The surface this binder covered was mostly helical, a strip of hydrophobic side chains with polar and charged residues around it. It belonged to a type I restriction modification DNA specificity domain-containing protein from an unclassified Clostridium.

The target sequence was: MSKVKLSEIGTFKNGLNFSAERVLSGCKMIGVPDFGDNYLAKLDGLKEVDEDIVSTDYLLQDNDILFVRSNGNKNLVGRAMLIEKIKEKVTFSGFCIRFRITNNNVNPLYMLYLFKSPLFRKLFSNTQQTSISNLNQEILGNIEVELPIIGQQNRIVKVIHGITRKIENNKRINDNLPHQSLMVA

The starting design, a 65-residue minibinder, was: DDDDDDDDDEEEERIIEKIQDLFEKIAKKYAKDKEERKNLLKFLFPMLEPVDLKDVEKILKKELQ

In silico complex, binder last:
Amino acid sequence: MSKVKLSEIGTFKNGLNFSAERVLSGCKMIGVPDFGDNYLAKLDGLKEVDEDIVSTDYLLQDNDILFVRSNGNKNLVGRAMLIEKIKEKVTFSGFCIRFRITNNNVNPLYMLYLFKSPLFRKLFSNTQQTSISNLNQEILGNIEVELPIIGQQNRIVKVIHGITRKIENNKRINDNLPHQSLMVA
Amino acid sequence: DDDDDDDDDEEEERIIEKIQDLFEKIAKKYAKDKEERKNLLKFLFPMLEPVDLKDVEKILKKELQ
Repeated sequence: MSKVKLSEIGTFKNGLNFSAERVLSGCKMIGVPDFGDNYLAKLDGLKEVDEDIVSTDYLLQDNDILFVRSNGNKNLVGRAMLIEKIKEKVTFSGFCIRFRITNNNVNPLYMLYLFKSPLFRKLFSNTQQTSISNLNQEILGNIEVELPIIGQQNRIVKVIHGITRKIENNKRINDNLPHQSLMVA
Repeated sequence: DDDDDDDDDEEEERIIEKIQDLFEKIAKKYAKDKEERKNLLKFLFPMLEPVDLKDVEKILKKELQ
């Protein structure tokens, strides 16, 4: 295990503020309402924004991690999701911060599970009292985490992500199959 | 199937303890050493969610087989 600052293993970027008057489409946007208790972002049903106003630097890529940076409900600040399986242009709200891992010895799913862990969330509480309803790149970038070598990260993720997907899949099967049969009738 | 006298923090505590024991067994099965086992447990224990505890128990027992 070695201690590293988040700013040493990735880069942070604030999202865009969008005008409500732009009705054109072409780019999906993740905002605060799209954060729940889910680990992976759900890319169906997102708001759309005008793709012409979204520069390439603000497009999400697979393995990006988003945080809620500000919200009136403090319990939402610091929630995290991983982006995967992007098939179209997706950007993110100015109420979110993107963390993009740049170190090849860091597993993005390991980092996601770390960010959603109670231990990591406690670091927010102990780092500063000033993060009441706002989180910023400097606060996040200065957080130190202990990372095992990549081999251990991969072994841990294989176990915890495998279990997590089985739990989520059981919820979806129980909710969808009986409900879909009734809806079709 | 059994809904008699299910009013209970104590019964839920017993299920939680069973799941915690299953997490320990899973960590012992997959972790390479004691340090990795401790690290893996830090991610497993937060998976406790009261609503779906019986489903979680079933999944974990299957994983140990």

All the structures and binding outcomes here were computed, not measured. Each mutant was made from the best design so far, the incumbent, and compared with it.

The first mutant changed binder Glu36 to Arg and Ile59 to Leu, and was predicted to underperform the incumbent badly. Glu36, on helix 2, had formed a salt bridge with target Arg155, while Ile59, on helix 3, had rested against target Lys166, Ile167 and Asn170. No reliable binding pose emerged, and either replacement could have been responsible.

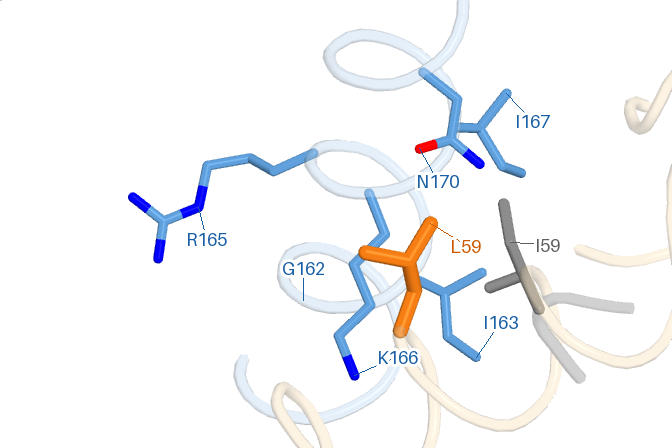
Ile59 to Leu, overlaid on the earlier pose near target Lys166, Ile167 and Asn170, with the old side chain gray, the new one orange and target residues blue. These views use one predicted model apiece and draw its polar contacts as dashes; the text follows the consensus of the predictions, so the two can differ.

Asn39 to Pro, Glu49 to Asn and Leu60 to Gln together were computed to be far worse, with no dependable pose. Asn39 had hydrogen-bonded to target Tyr110 and Gln152, Leu60 had touched target Ile163, and Glu49 had lacked a steady partner. Proline may have disturbed helix 2, and glutamine may have suited a hydrophobic neighbor poorly.

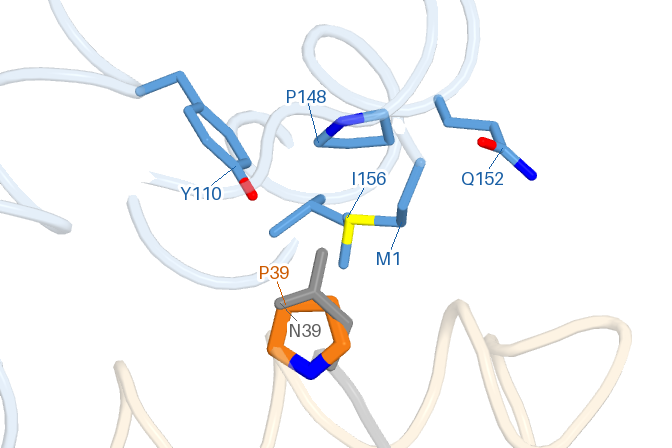
Asn39 to Pro, near target Tyr110, Gln152 and Ile156.

The sequence containing Met47 to Arg, Asp55 to Ala and Leu60 to Ile was predicted to bind much more loosely, and could not be placed convincingly. Asp55 had only grazed the target, but Met47 had lain against target Ile160 and, like Leu60, Ile163. Bringing a charge to those isoleucines was one plausible problem.

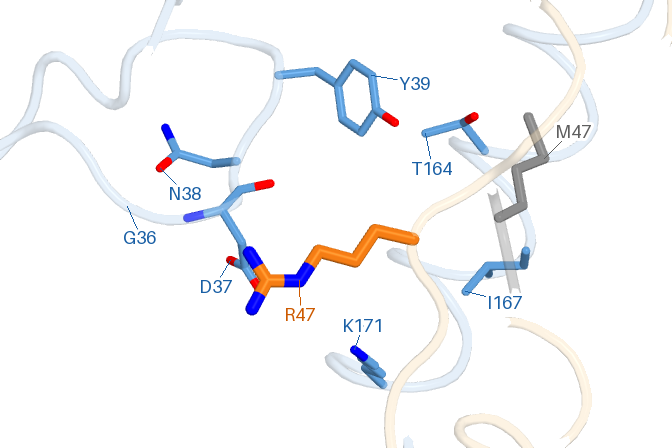
Met47 to Arg, overlaid on the earlier pose near target Asp37, Tyr39 and Thr164.

In the Glu36 to Lys mutant, predicted recognition of the target was far poorer. Glutamate had nestled against target Gln152 and Ile156 while pairing with Arg155. The new pose was uncertain, but lysine would have brought a like charge to that arginine.

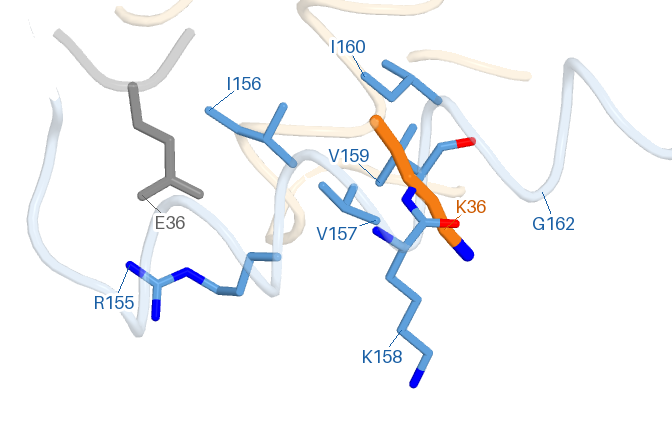
Glu36 to Lys, overlaid on the earlier pose near target Arg155, Ile156 and Val159.

Glu36 to Arg, now alone, was expected to bind far less tightly than the incumbent, again without a trustworthy pose. Reversing the charge opposite target Arg155 was thus enough for a large loss, which left the first mutant's Ile59 to Leu unjudged.

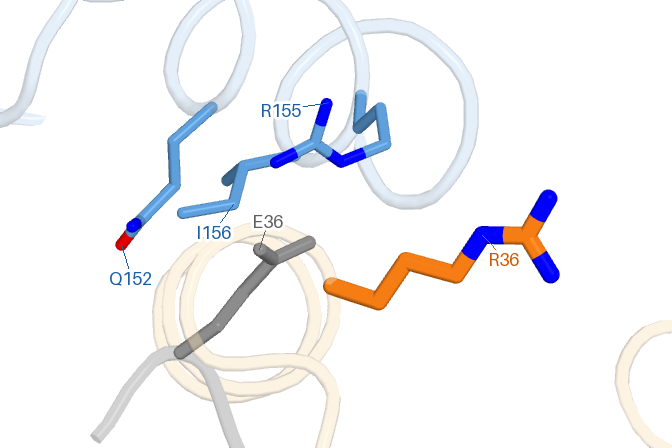
Glu36 to Arg, overlaid on the earlier pose near target Gln152, Arg155 and Ile156.

Leu44 to Met, on helix 2, was predicted to underperform the incumbent. Both side chains reached target Ile160, and binder Leu40 and Phe43 even gained contacts, but Asn39 lost its hydrogen bond to target Tyr110. Perhaps the longer methionine shifted how the helix sat.

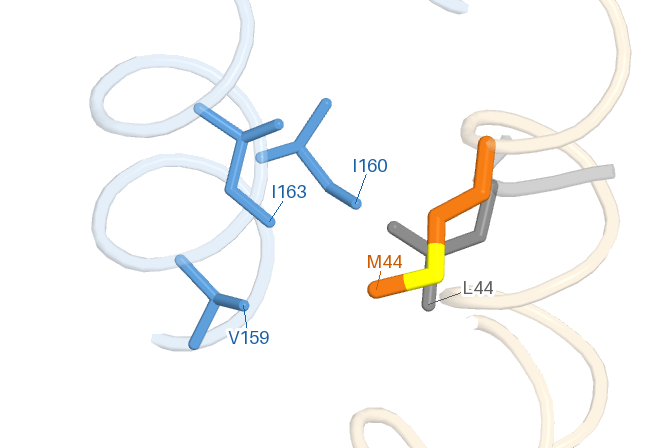
Leu44 to Met, beside target Val159, Ile160 and Ile163.

Glu36 to Gln came out far worse in the calculations, with no clear pose. Glutamine kept glutamate's size and could still hydrogen-bond, so the negative charge facing target Arg155 was probably what mattered.

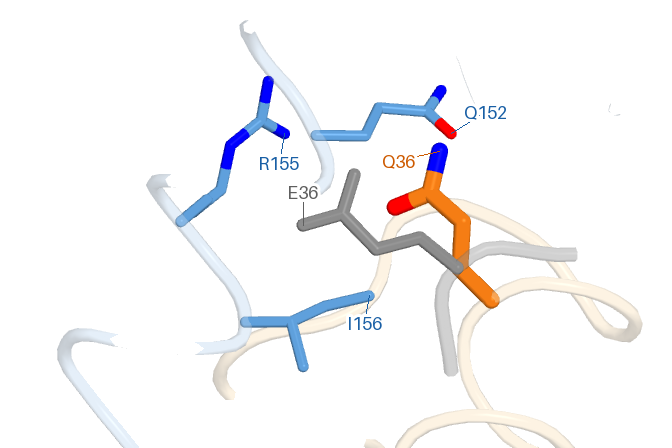
Glu36 to Gln, beside target Gln152, Arg155 and Ile156.

The sequence containing Glu36 to Trp was modelled as binding much more loosely, and its placement was unreliable. A large ring might have covered target Ile156, but apparently could not make up for the salt bridge.

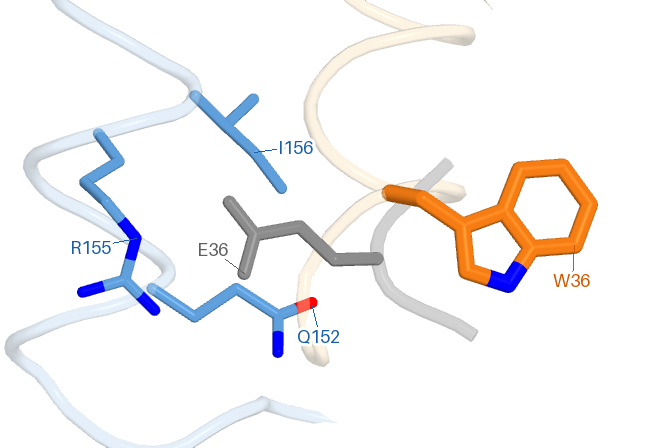
Glu36 to Trp, overlaid on the earlier pose near target Gln152, Arg155 and Ile156.

With Lys42 to Gln and Ile59 to Val, predicted recognition was better, and both replacements were carried forward. On helix 2, Lys42 had merely brushed target Leu119, whereas glutamine settled against Pro118 and Leu119 and hydrogen-bonded to the latter's backbone. The smaller Val59 kept target Lys166 and Ile167 but gave up Asn170. Elsewhere, binder Phe45 reached target Pro118, and Asn39 lost its bond to target Gln152. The new backbone bond may have helped, though neither replacement was tried alone.

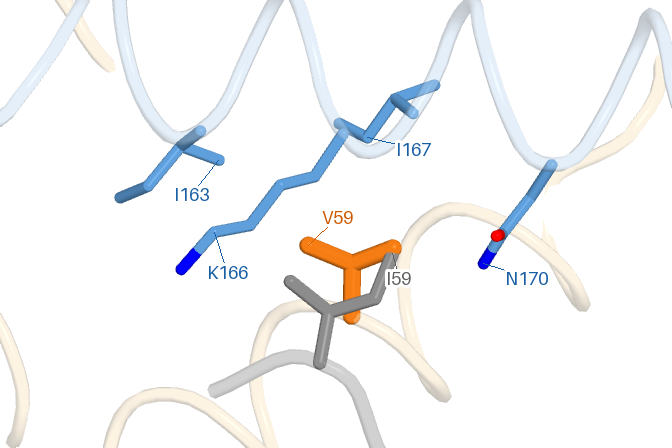
Ile59 to Val, among target Ile163, Lys166, Ile167 and Asn170.

A mutant with Leu44 to Asn, Phe45 to Tyr and Leu60 to Trp was expected to bind far less tightly than this new incumbent. The old side chains had met target Ile160, Pro118 and Ile163, respectively. Added polarity or bulk could have spoiled those nonpolar contacts, but there was no credible pose to inspect.

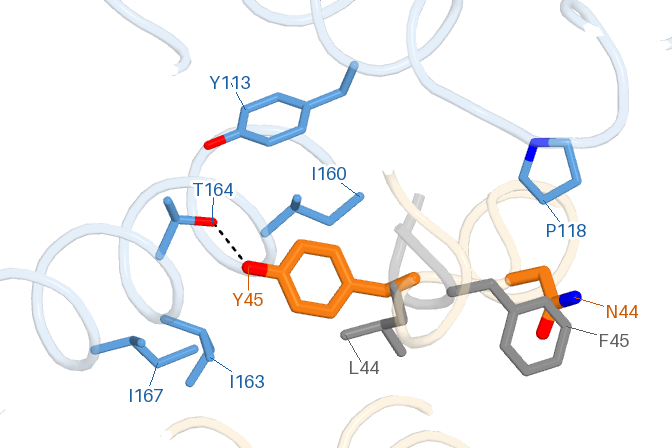
Phe45 to Tyr and Leu44 to Asn, near target Tyr113, Pro118 and Ile160.

Val51 to Tyr was predicted to outperform the incumbent by a wide margin, and took its place. Valine, in the loop after helix 2, had made no lasting contact. Tyrosine reached target Tyr39, Ile167 and Glu168 and hydrogen-bonded to that glutamate, while binder Pro50 gained target Asp37. A long aromatic side chain with a polar tip seemed well suited to this mixed patch.

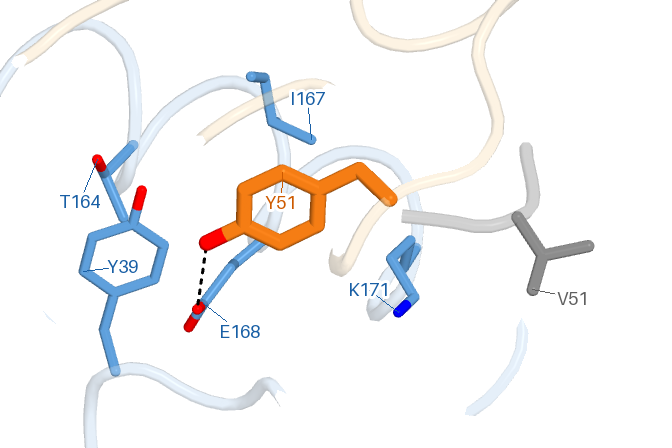
Val51 to Tyr, with the old binder overlaid on the new pose, near target Tyr39, Ile167 and Glu168.

Phe43 to Leu, Pro46 to Gly and Pro50 to Val, all on helix 2, were together computed to be better, and all were kept. Leu43 retained target Tyr110, Tyr113 and Leu114 but let go of Ser117, Ile156 and Ile160. Gly46 only skimmed target Pro118, where proline had rested, and Val50 kept target Asp37 and Tyr39. Binder Glu35 gained a hydrogen bond to target Gln152, while Asn39 lost one to target Tyr110. These contacts did not readily explain the gain, although removing two prolines may have relaxed the helix.

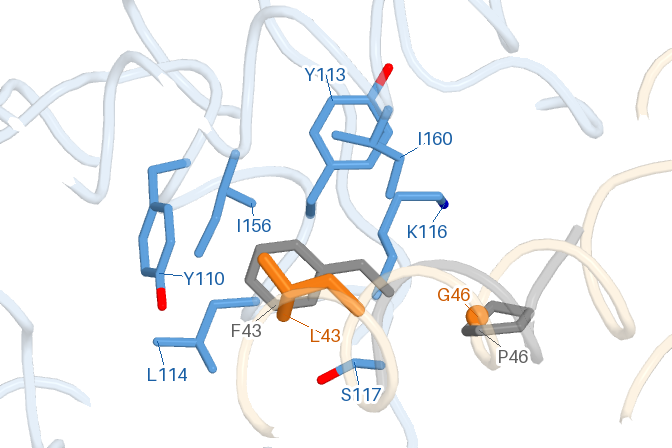
Phe43 to Leu and Pro46 to Gly, near target Tyr110, Tyr113, Leu114 and Ser117.

The sequence containing Leu43 to Ile and Gly46 to Glu was predicted to bind far more loosely. Ile43 held target Tyr113 and gained Ile160, but lost Tyr110 and Leu114. Glu46 touched target Ser117, and binder Glu35 lost its bond to target Gln152. Either isoleucine's branching near the backbone or glutamate's bulk and charge could have unseated the helix.

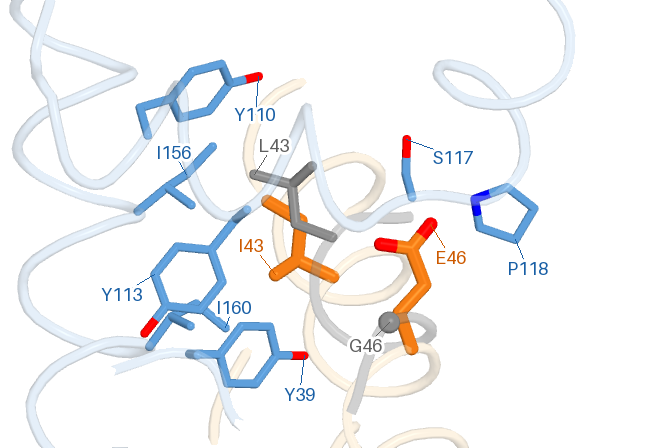
Leu43 to Ile and Gly46 to Glu, near target Tyr110, Tyr113, Ser117 and Ile160.

With Lys32 to Asp, Leu44 to Ala and Met47 to Leu, predicted recognition was essentially intact, and the incumbent stayed. In the loop before helix 2, Asp32 turned a like-charge encounter with target Arg155 into a salt bridge. Ala44 still touched target Ile160, while Leu47 kept target Tyr39 and Ile163 and traded Ile160 and Thr164 for Tyr113. Gains and losses may have cancelled.

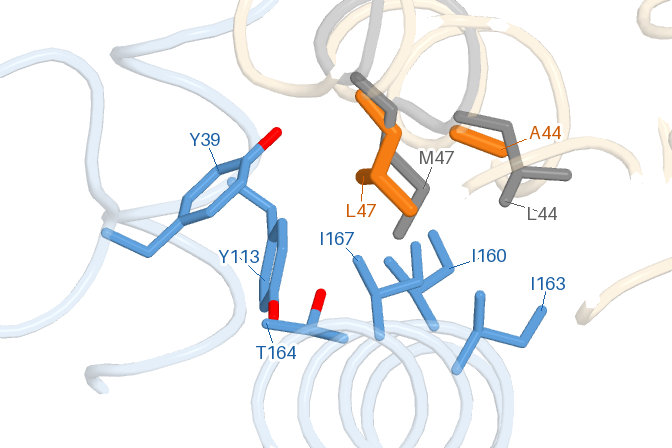
Met47 to Leu and Leu44 to Ala, near target Tyr39, Tyr113, Ile160 and Ile163.

The mutant with Glu35 to Asp and Val59 to Ile was expected to bind about as well as the incumbent, and was not kept. The shorter Asp35, on helix 2, lost target Met1 and the hydrogen bond to Gln152, while Ile59 regained target Asn170. The two effects could have been small or offsetting.

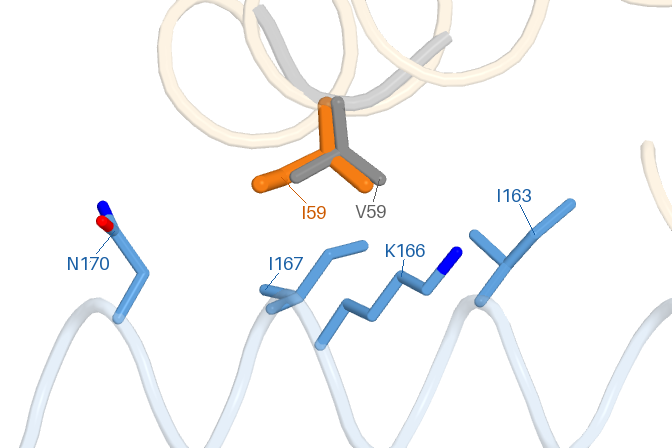
Val59 to Ile, among target Ile163, Lys166, Ile167 and Asn170.

Asn39 to Phe, Tyr51 to Lys and Val59 to Asp gave a worse prediction. Phe39 exchanged a hydrogen bond to target Gln152 for contact with Glu146 and Pro148. Lys51 lost all of tyrosine's partners and scarcely reached target Asp37. Asp59 left target Lys166 but hydrogen-bonded to Asn170. Given its earlier solo effect, losing the tyrosine probably contributed.

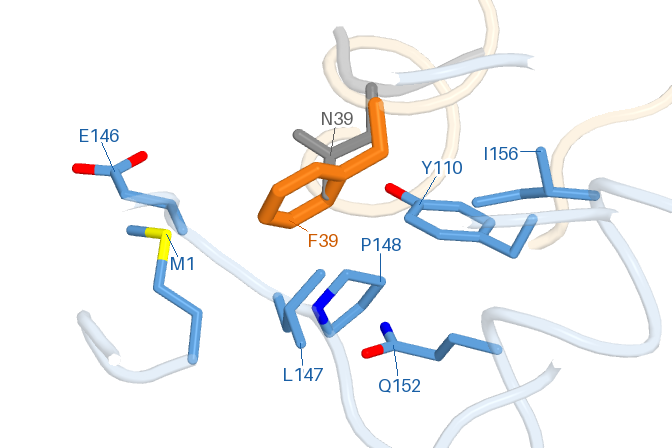
Asn39 to Phe, near target Met1, Glu146, Pro148 and Gln152.

Glu63 to Lys, on helix 3, was computed to be roughly equivalent, so the incumbent remained. The salt bridge to target Lys166 disappeared, while binder Lys63 and Val59 both met target Ile163. This charge pair seemed dispensable, or at least replaceable by packing.

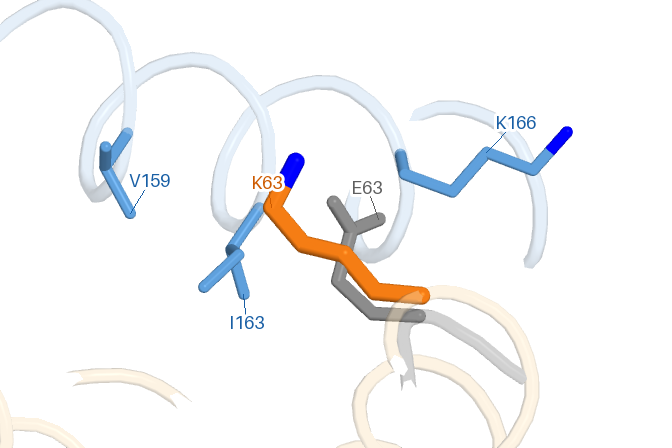
Glu63 to Lys, near target Val159, Ile163 and Lys166.

The best design overall therefore carried Lys42 to Gln, Phe43 to Leu, Pro46 to Gly, Pro50 to Val, Val51 to Tyr and Ile59 to Val. It was predicted to bind far better than the start, with a confidently modelled interface.

Its sequence was: DDDDDDDDDEEEERIIEKIQDLFEKIAKKYAKDKEERKNLLQLLFGMLEVYDLKDVEKVLKKELQ

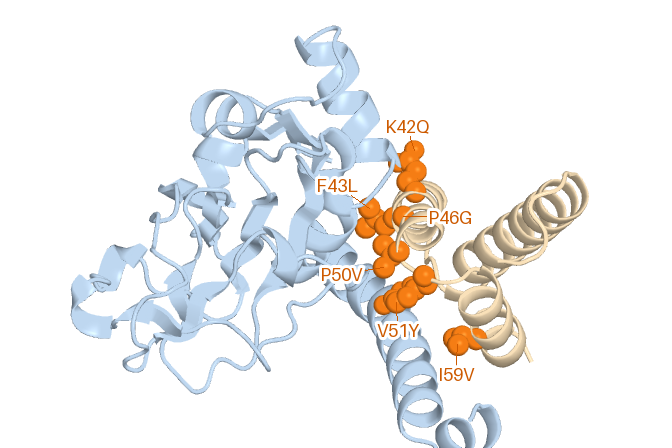
The final complex, with the target pale blue, the binder pale orange and side chains that differ from the start as orange spheres.

So what did this target want? The predictions favored a hydrophobic binder face, with Tyr30, Leu40, Leu44, Met47, Val59 and Leu60 along the target strip from Ile156 to Ile167, and Leu43 against target Tyr110, Tyr113 and Leu114. At one end they favored a negatively charged glutamate at binder position 36, facing target Arg155. At the other they favored tyrosine at 51, reaching target Tyr39, Ile167 and Glu168. Those two preferences rested on single replacements. Glutamine at 42 and the removal of prolines at 46 and 50 were favored only in combinations, and polar side chains at 35 and 39 supplied hydrogen bonds to target Gln152.

The predictions argued against positive or neutral residues at 36 and methionine at 44. Less directly, they disfavored proline at 39, isoleucine at 43 paired with glutamate at 46, and polar, charged or oversized replacements among 44, 47 and 60. Salt bridges had to be judged individually, since reversing the charge at 63 made little predicted difference, while merely neutralizing it at 36 was very costly.